Student: What is the target here, and what binds it? I have two sequences.
Target: MKRSKISVLGGGSWGTTTASVISRQCNAVLWARDAQIVDEINQDHTNTRYLPDATLHPKLTATTALNVAVEHADAVLIAVPSSHFREVLVNALPDMPRTFR
Starting binder, a nanobody: DVQLQESGGGLVQAGGSLRLSCAASGSFSSFILVGWWRQAPGKEREFVARISDTGRIVLADSVKGRFTISIDSAENTLALQMNRLKPEDTAVYYCFAQLFDEYWGQGTQVTVSS

Here is the predicted structure of the unmutated complex.
């Protein structure tokens, strides 16, 4: 079965929760700027900085590489604080699939 | 589509060493996780080692101190150096890569005789 490829941009509590829920039915990748958060999600399936009591879906993976997160995604959800929204979107656009533009 | 091909398996006596290699049709830097799993007869596939795109390495407790995982960027190969092999290490070893999807090689047999 082919699952939709969903990337979530932002490793805070909202982005992590959303990515974990999406992982139940889709192939989800979370982008986060902080390598320690990314390593923790991939190794332990937790994000203790933002979600200290939660265990994340075991299929959720994370990356610090924005191009890796968006290049082959079917959809991209932006979950960064509004103050960073423009910067993240501008940096991601060159690597997004043409169907998003 | 991504293709993974393992090599380097074989028969070795206990205490010996083997080096497995995995070649990919695409760059290993394009994946979030790359690594090795193994499956012994009658058992489920089990984790051996992985490298994340941040460079973080994780090894299974059963192989820690004996196995080393690495990527050769110039050759675009993923390697597993296996030292001080035990009969319990006998298994088919699979190369693994993950982005949105999981990709698996066909496997290479490692047999450790006592």
């Amino acid at each position: 079965m082919k699952r939709s490829k969903i990337s979530v941009l932002g490793g805070g509590s909202w982005g992590t929760t959303t990515a974990s829920v999406i992982s139940r039915q889709c192939n989800a990748v979370l982008w986060a700027r902080d390598a320690q958060i990314v390593d923790e999600i991939n190794q332990d399936h937790t994000n203790t900085r933002y979600l200290p009591d939660a265990t994340l879906h075991p299929k959720l993976t994370a990356t610090t590489a924005l191009n890796v997160a968006v290049e082959h995604a079917d959809a991209v959800l932006i979950a960064v604080p509004s103050s960073h929204f423009r910067e993240v979107l501008v940096n991601a656009l060159p690597d997004m699939p043409r169907t998003f533009r | 589509d991504v293709q993974l091909q393992e090599s380097g398996g074989g028969l070795v006596q206990a205490g010996g060493s083997l080096r497995l290699s995995c070649a990919a049709s695409g760059s290993f830097s394009s994946f979030i996780l790359v690594g090795w799993w193994r499956q012994a007869p009658g058992k489920e596939r089990e984790f051996v080692a992985r490298i994340s795109d941040t460079g973080r390495i994780v090894l299974a407790d059963s192989v820690k101190g004996r196995f080393t995982i690495s990527i050769d960027s110039a050759e675009n190969t993923l390697a597993l150096q296996m030292n001080r092999l035990k009969p319990e290490d006998t298994a088919v070893y699979y190369c693994f890569a993950q982005l949105f999807d999981e990709y698996w090689g066909q496997g290479t047999q490692v047999t450790v005789s006592s």

Tutor: The target is the NAD-dependent N-terminal domain of a glycerol-3-phosphate dehydrogenase from Gammaproteobacteria, an enzyme that interconverts dihydroxyacetone phosphate and glycerol 3-phosphate. No laboratory measurements stand behind what follows: structures and binding effects alike are computational predictions. Residues are numbered sequentially along each chain.

Student: What does the site look like?

Tutor: It is mixed. Target strands offer Ile6, Val29 and a run of threonines and alanine, Thr61 to Thr63. Target helices add Val38, Asp39, Asn42, Gln43 and Val68. Lys5 and Lys59 bring positive charge, Asp39 negative. The nanobody meets this surface with its three variable loops, CDR1, CDR2 and CDR3.

Student: Start with L33E + D53I, in CDR1 and CDR2. Does this double mutant compromise recognition of the target?

Tutor: Yes, recognition is predicted to be badly compromised, so the starting design stays the best design so far. In it, binder Leu33 packs against target Asn42, and binder Asp53 hydrogen-bonds to target Thr63. With both mutations, the model gives no trustworthy placement, so new contacts can't be read. Perhaps a charge replacing an oily side chain, and an oily one replacing a charge, both suit the site poorly, but the pair can't be separated.

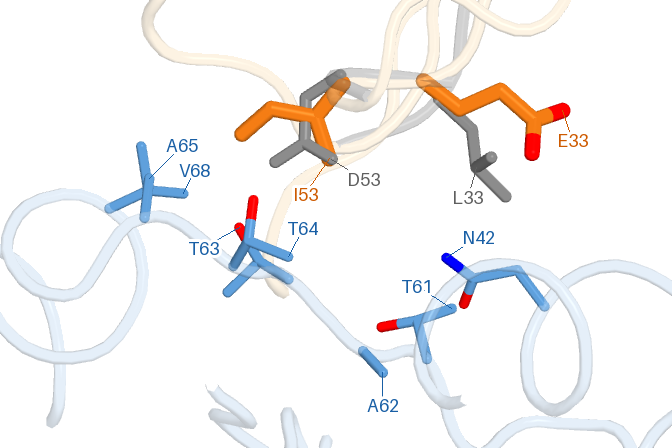
L33E + D53I in close-up, with old side chains gray, new ones orange and target residues including Asn42 and Thr63 blue. Here and below, any dashes link polar atoms that lie close in one sampled model; only those that persist from model to model count as bonds in the text.

Student: I'd like to know whether I32V + D101P, in CDR1 and CDR3, loses or gains affinity relative to the best design so far.

Tutor: It loses affinity, by a large predicted margin, and is not kept. Binder Ile32 packs on target Val29, Thr61, Thr63 and Val68, while binder Asp101 forms a salt bridge with Lys5 and a hydrogen bond to Asn27. The mutant's pose is too uncertain to show what replaces these. Proline can't carry aspartate's charge, which may matter, but this mutant alone doesn't say which mutation hurts.

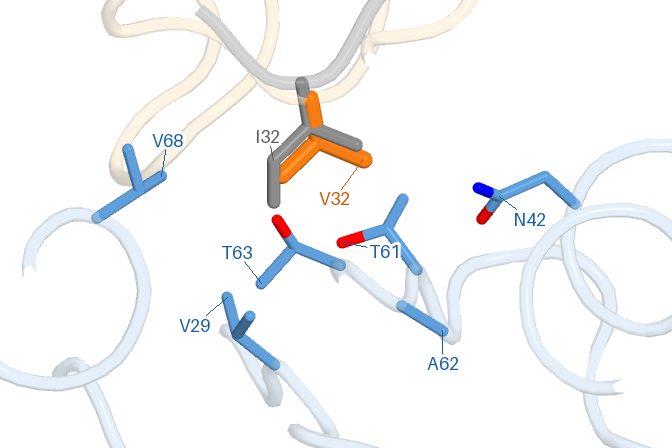
Close-up of I32V, with target residues including Val29, Thr61, Thr63 and Val68.

Student: I'm tempted to drop V58S + L99V, in CDR2 and CDR3. Would that mean missing a better binder?

Tutor: Yes, keep it; it is predicted to bind better, and it becomes the best design so far. The contacts don't explain why. Residue 58 only grazes target Gln43 before and after. Residue 99 keeps light contact with Val29, Thr61 and Val68 but loses His72. Elsewhere, Ile32 no longer packs on Thr61, nor Phe100 on His72. The gain belongs to the pair.

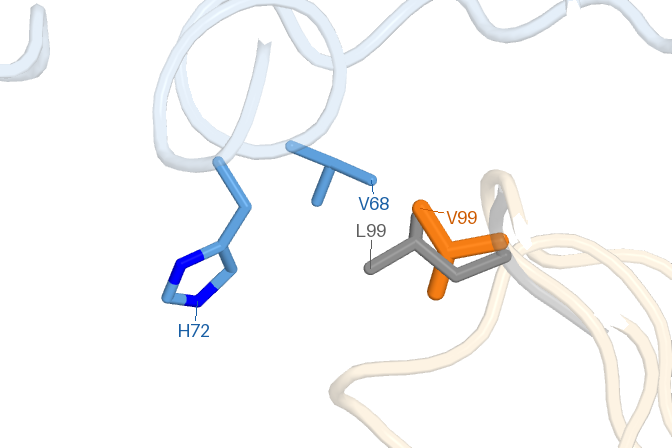
Close-up of L99V, with target residues Val68 and His72.

Student: Predict the consequence of E102Y, in CDR3, for target engagement.

Tutor: Probably weaker engagement, so the mutation isn't carried forward. Binder Glu102 makes a salt bridge with target Lys59; Tyr102 has no steady contact with the target. The likely reason is charge: tyrosine is neutral and can't replace that ionic pairing.

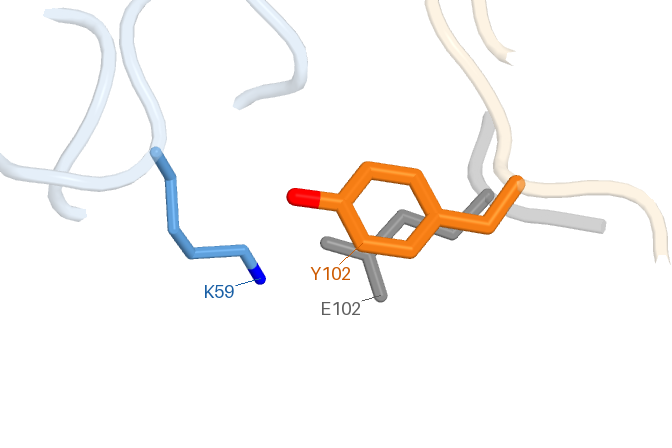
Close-up of E102Y, with target residue Lys59.

Student: Does F100L, also in CDR3, compromise recognition of the target?

Tutor: Yes, severely, by prediction, and Phe100 stays. It packs on target Lys5, Ile6, Ser7, Asn27, Val29 and Ala73. Leu100 keeps Lys5, Val29 and Ala73 and adds Ala28, but loses packing on Ile6, Ser7 and Asn27. The hydrogen bond from the binder's backbone to Asn27 survives, so it can't account for the drop. Leucine is smaller and not aromatic, and probably covers this patch less well.

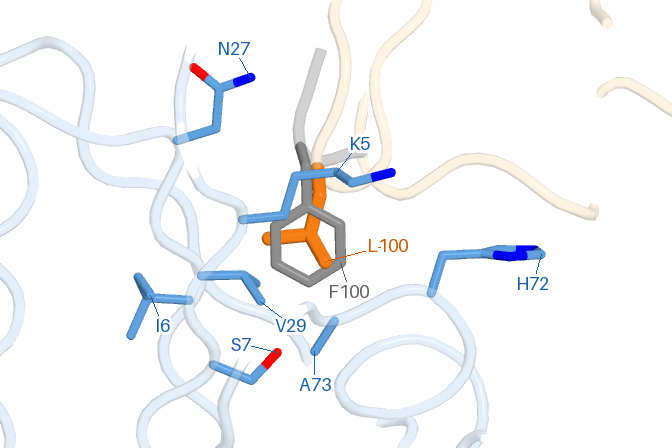
Close-up of F100L, with target residues including Lys5, Ile6, Asn27 and Val29.

Student: Does I32L + R50W, in CDR1 and CDR2, lose or gain affinity?

Tutor: It loses affinity, and the predicted loss is large; the best design so far is unchanged. Ile32 now packs on target Val29, Thr63 and Val68, while Arg50 only brushes Asn42 and Gln43. The double mutant has no reliable pose. Leucine is as oily as isoleucine but differently shaped, and tryptophan is bulky and uncharged where arginine was positive. Either change could be to blame.

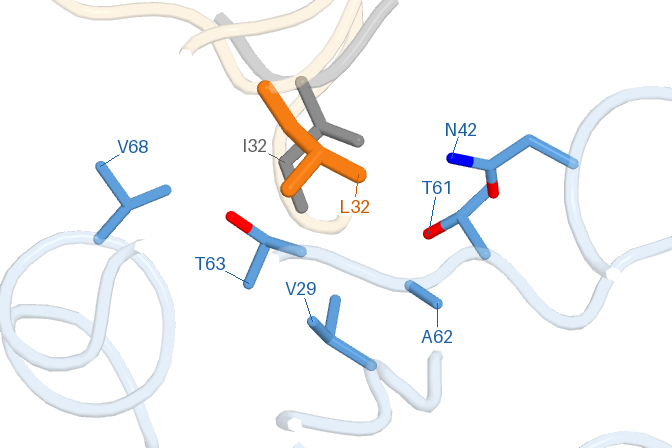
Close-up of I32L, with target residues including Val29, Thr63 and Val68.

Student: I'm tempted to drop D101Y from the panel. Would I miss a better binder?

Tutor: No, it is predicted to bind about the same, so Asp101 stays. The aspartate's salt bridge with Lys5 and hydrogen bond to Asn27 disappear. In exchange, Tyr101 packs on target Lys2, Lys5 and Asn27, and its side chain hydrogen-bonds to the backbone of Arg3. Ser58 gains a hydrogen bond to Gln43, but Arg56 loses one to the same residue, and Phe100 loses its backbone bond to Asn27. The large aromatic ring plausibly compensates for the missing charge.

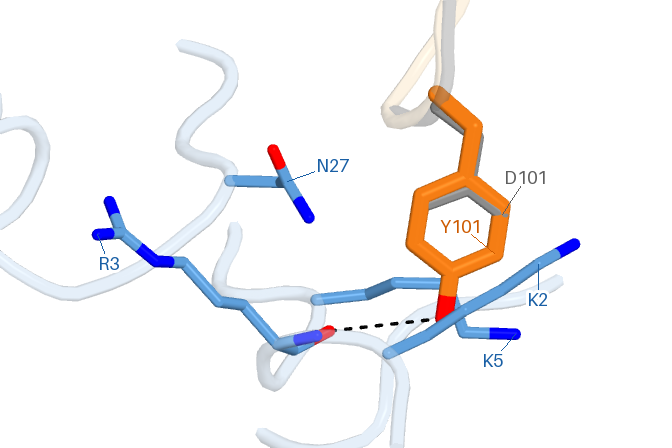
Close-up of D101Y, with target residues Lys2, Arg3, Lys5 and Asn27.

Student: Predict the consequence of L33N, in CDR1, for target engagement.

Tutor: Probably much weaker engagement, and Leu33 is retained. Its packing on target Asn42 fades to a light touch on Asn42 and Thr61. Asp53 gains packing on Thr63, which evidently doesn't rescue the mutant. Asparagine is polar, so it likely makes a poorer packing surface than leucine.

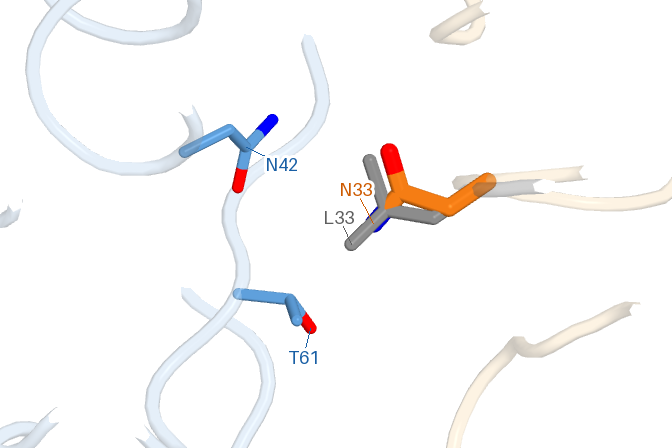
Close-up of L33N, with target residues Asn42 and Thr61.

Student: Does I32Y + L33V, two neighbours in CDR1, compromise recognition?

Tutor: Yes, recognition is predicted to suffer greatly, and neither mutation is adopted. Before, Ile32 packs on target Val29, Thr63 and Val68, and Leu33 on Asn42. Afterwards the model can't place the binder with confidence. Tyrosine is larger than isoleucine and valine smaller than leucine, so a size mismatch is possible at either position, but their effects stay entangled.

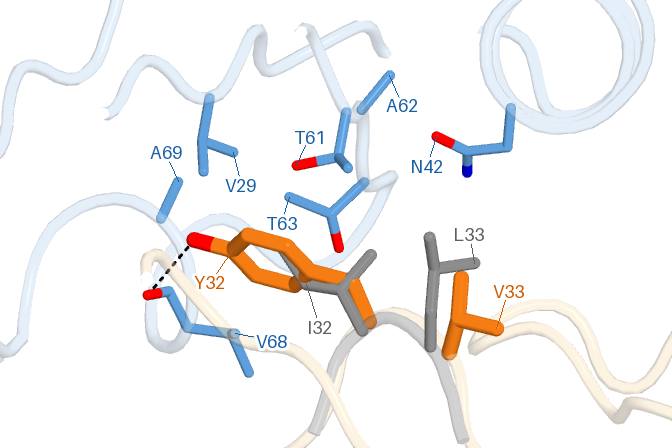
Close-up of I32Y + L33V, with target residues including Val29, Asn42, Thr63 and Val68.

Student: And T54K + S58I, both in CDR2: is affinity lost or gained?

Tutor: Lost, with a large predicted drop, so both original residues stay. Thr54 hydrogen-bonds to target Asp39, and Ser58 lightly touches Gln43. No dependable pose emerges for the mutant. Lysine's positive charge should not repel Asp39, so charge there offers no easy explanation. Lysine's length or isoleucine's oily bulk might be the problem; the pair doesn't tell us which.

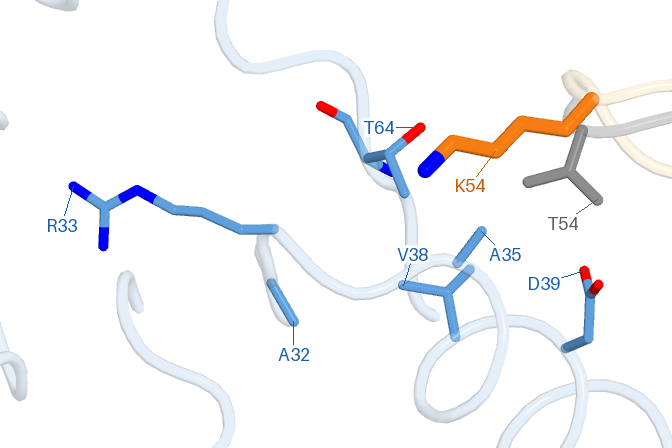
Close-up of T54K, laid onto the earlier design's pose, with target residues including Val38 and Asp39.

Student: Should I drop L33K, or would that mean missing a better binder?

Tutor: Drop it; binding is predicted to decline, though less drastically than with L33N. Lys33 still packs on target Asn42. Asp53 gains packing on Thr63, Thr54 on Val38, and Ser58 a hydrogen bond to Gln43, while Phe100 loses Ser7. That tally doesn't explain the decline. One plausible cost is placing a charge where an oily side chain sat.

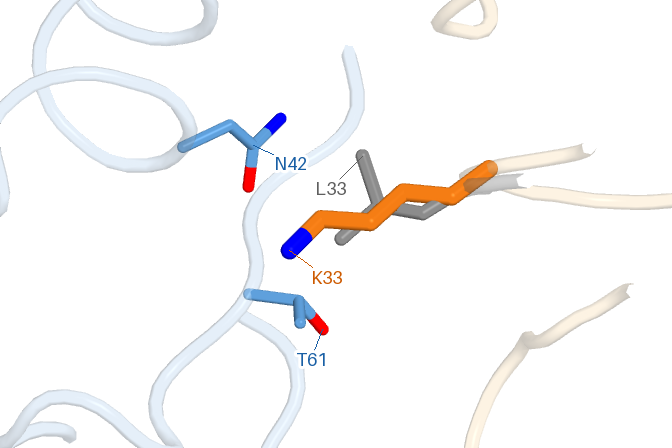
Close-up of L33K, with target residues Asn42 and Thr61.

Student: Predict what S30G + Q98T, in CDR1 and CDR3, does to target engagement.

Tutor: Probably stronger engagement, and this mutant becomes the best design so far. Yet the contacts hardly change: residue 30 grazes target Val68 either way, and residue 98 keeps a light touch on Thr61 while losing one on Lys59. Both new side chains are smaller, which may suit these edges, but the contacts don't show why, and the credit is shared.

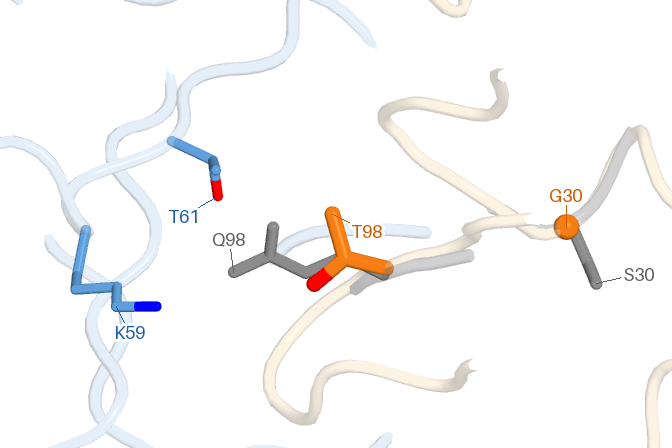
Close-up of S30G + Q98T, with target residues Lys59 and Thr61.

Student: Does L33Y + D101Q compromise recognition of the target?

Tutor: Yes, heavily, according to the prediction, and the mutant is set aside. Tyr33 still packs on target Asn42. Gln101 merely brushes Lys5 and Asn27, where Asp101 had a salt bridge and a hydrogen bond. Ile32 also loses Val68, Arg56 loses its packing on Asp39, and Phe100 loses its backbone bond to Asn27. Glutamine's lack of charge probably contributes, but Tyr33 can't be cleared.

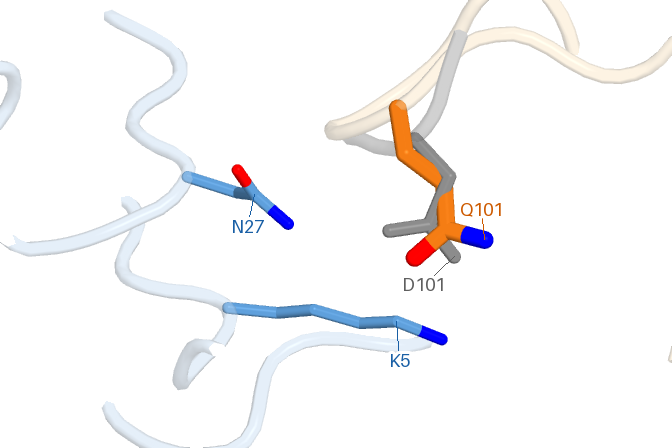
Close-up of D101Q, with target residues Lys5 and Asn27.

Student: Does R56K, in CDR2, lose or gain affinity?

Tutor: Neither, by prediction; the best design so far keeps Arg56. Lys56 still packs on target Asp39 but loses the hydrogen bond to Gln43. Since lysine is also positive, the retained charge beside acidic Asp39 may be what counts most.

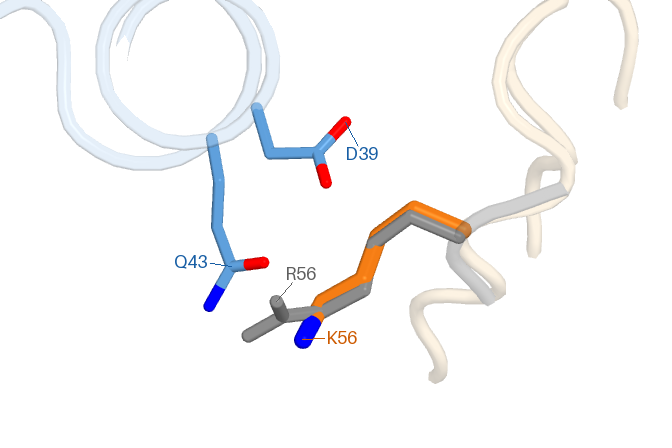
Close-up of R56K, with target residues Asp39 and Gln43.

Student: I'm tempted to drop D53N, in CDR2. Is a better binder lost?

Tutor: No, drop it; binding is predicted to decline. The hydrogen bond to target Thr63 is present both before and after, so it can't explain the result. The plain difference is the negative charge that asparagine lacks, which may matter here.

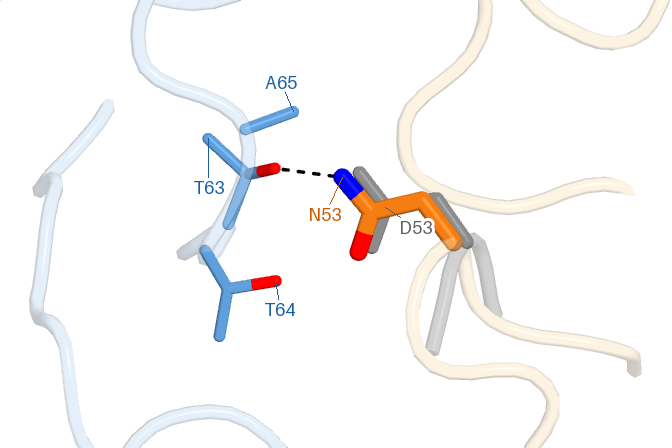
Close-up of D53N, with target residues including Thr63.

Student: What of S58V + V99L, which restores the starting residues at both positions?

Tutor: Probably weaker engagement, so Ser58 and Val99 remain. This agrees with the earlier gain from the opposite swap, still without separating the two. Residue 58 touches target Gln43 lightly throughout, and Leu99 regains a light touch on His72. Ile32 trades Val68 for Thr61 and Ala62. More contact here doesn't mean better predicted binding.

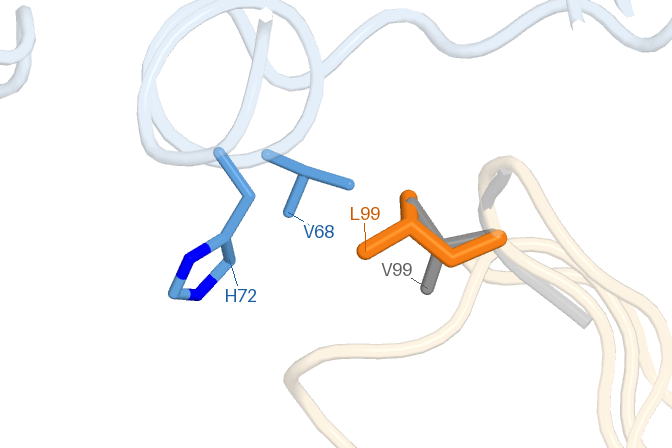
Close-up of V99L, with target residues Val68 and His72.

Student: Does S52A, in CDR2, compromise recognition?

Tutor: No, recognition is predicted to improve, and Ala52 joins the best design so far. Residue 52 only skims target Asp39 before and after, but Thr54 now packs on Asp39 as well as hydrogen-bonding to it. Losing a small polar group may help that fit, though the evidence is thin.

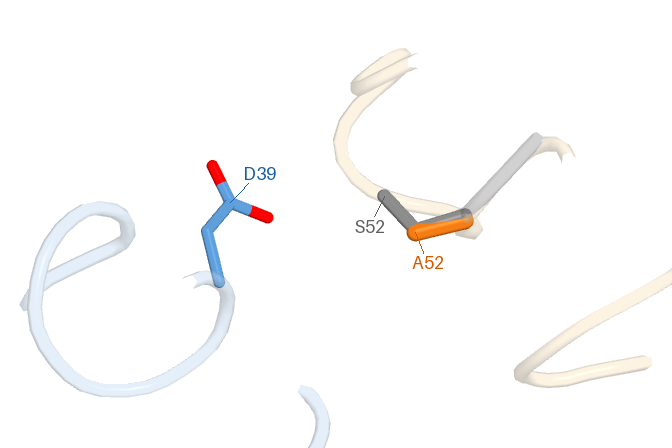
Close-up of S52A, with target residue Asp39.

Student: Does D101P on its own lose or gain affinity?

Tutor: It loses affinity, with a large predicted drop, and Asp101 stays. The salt bridge with target Lys5 and hydrogen bond to Asn27 have no readable replacement, because the pose is unreliable. Proline is uncharged and stiffens the backbone, either of which could hurt. So this mutation is enough to spoil the earlier I32V pair, whatever valine does.

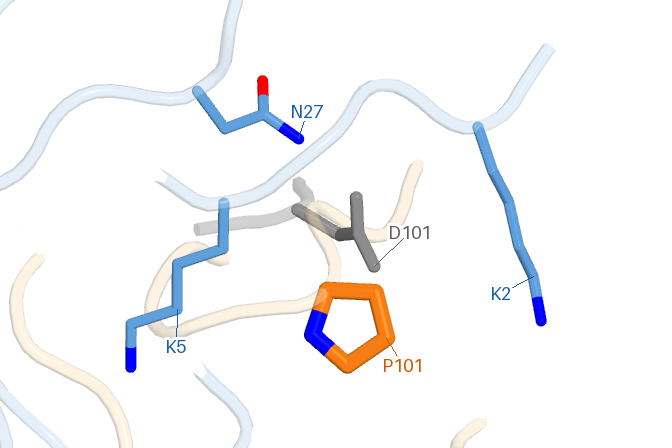
Close-up of D101P, with target residues Lys2, Lys5 and Asn27.

Student: Would dropping L33F + D53T mean missing a better binder?

Tutor: No, drop it; binding is predicted to decline sharply. Phe33 still packs on target Asn42, and Thr53 still hydrogen-bonds to Thr63. However, Glu102 loses its salt bridge with Lys59, and Ile32 swaps Val68 for Thr61, while Val99 gains packing on Val68. The lost salt bridge may contribute; the two mutations can't be judged separately.

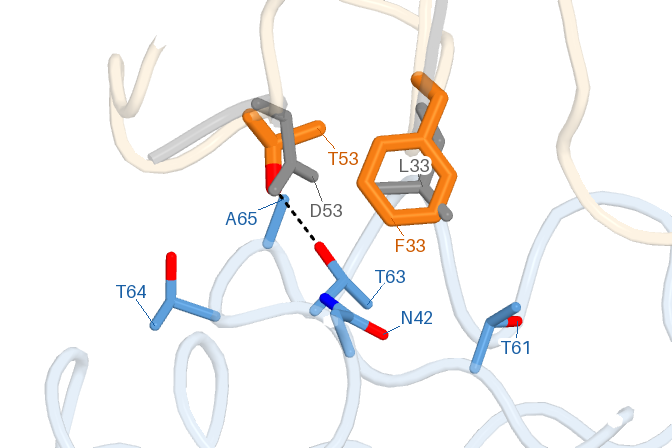
Close-up of L33F + D53T, with target residues including Asn42 and Thr63.

Student: Which design is best overall?

Tutor: The one carrying S30G, S52A, V58S, Q98T and L99V, predicted to bind far better than the start.
Final binder: DVQLQESGGGLVQAGGSLRLSCAASGSFSGFILVGWWRQAPGKEREFVARIADTGRISLADSVKGRFTISIDSAENTLALQMNRLKPEDTAVYYCFATVFDEYWGQGTQVTVSS

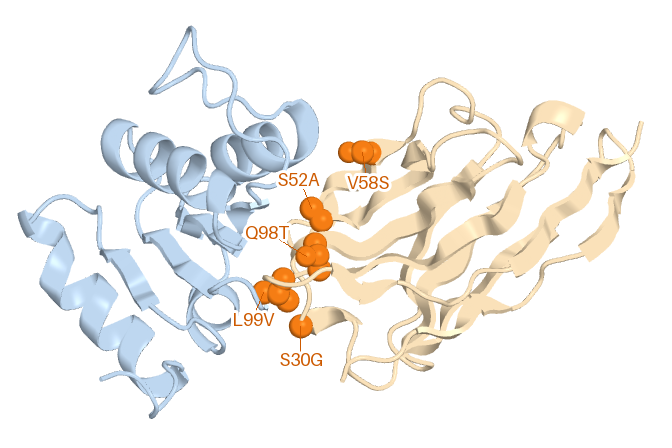
The whole final complex, with the target pale blue, the binder pale orange and the changed side chains as orange spheres.

Student: So what does this target want from a binder?

Tutor: The predictions favor an aromatic Phe100 over the strand patch around Ile6 and Val29, and an acidic Glu102 facing Lys59. At 101, aspartate pairs with Lys5, but tyrosine does about as well; avoid proline. Keep Leu33 near Asn42: asparagine and lysine each fare worse alone, and the other replacements fail only in pairs. Ile32 also looks worth keeping, though its replacements were never tested alone.

In CDR2, favor Asp53 near Thr63, since even asparagine costs something, and a positive residue at 56 beside Asp39. Thr54 bonds to Asp39, but its importance is untested in isolation. At the lightly touching positions, alanine at 52 is favored, as are the pairs Gly30 with Thr98 and Ser58 with Val99. Above all, don't judge a mutation by contacts alone: several keep or gain them and still fare worse.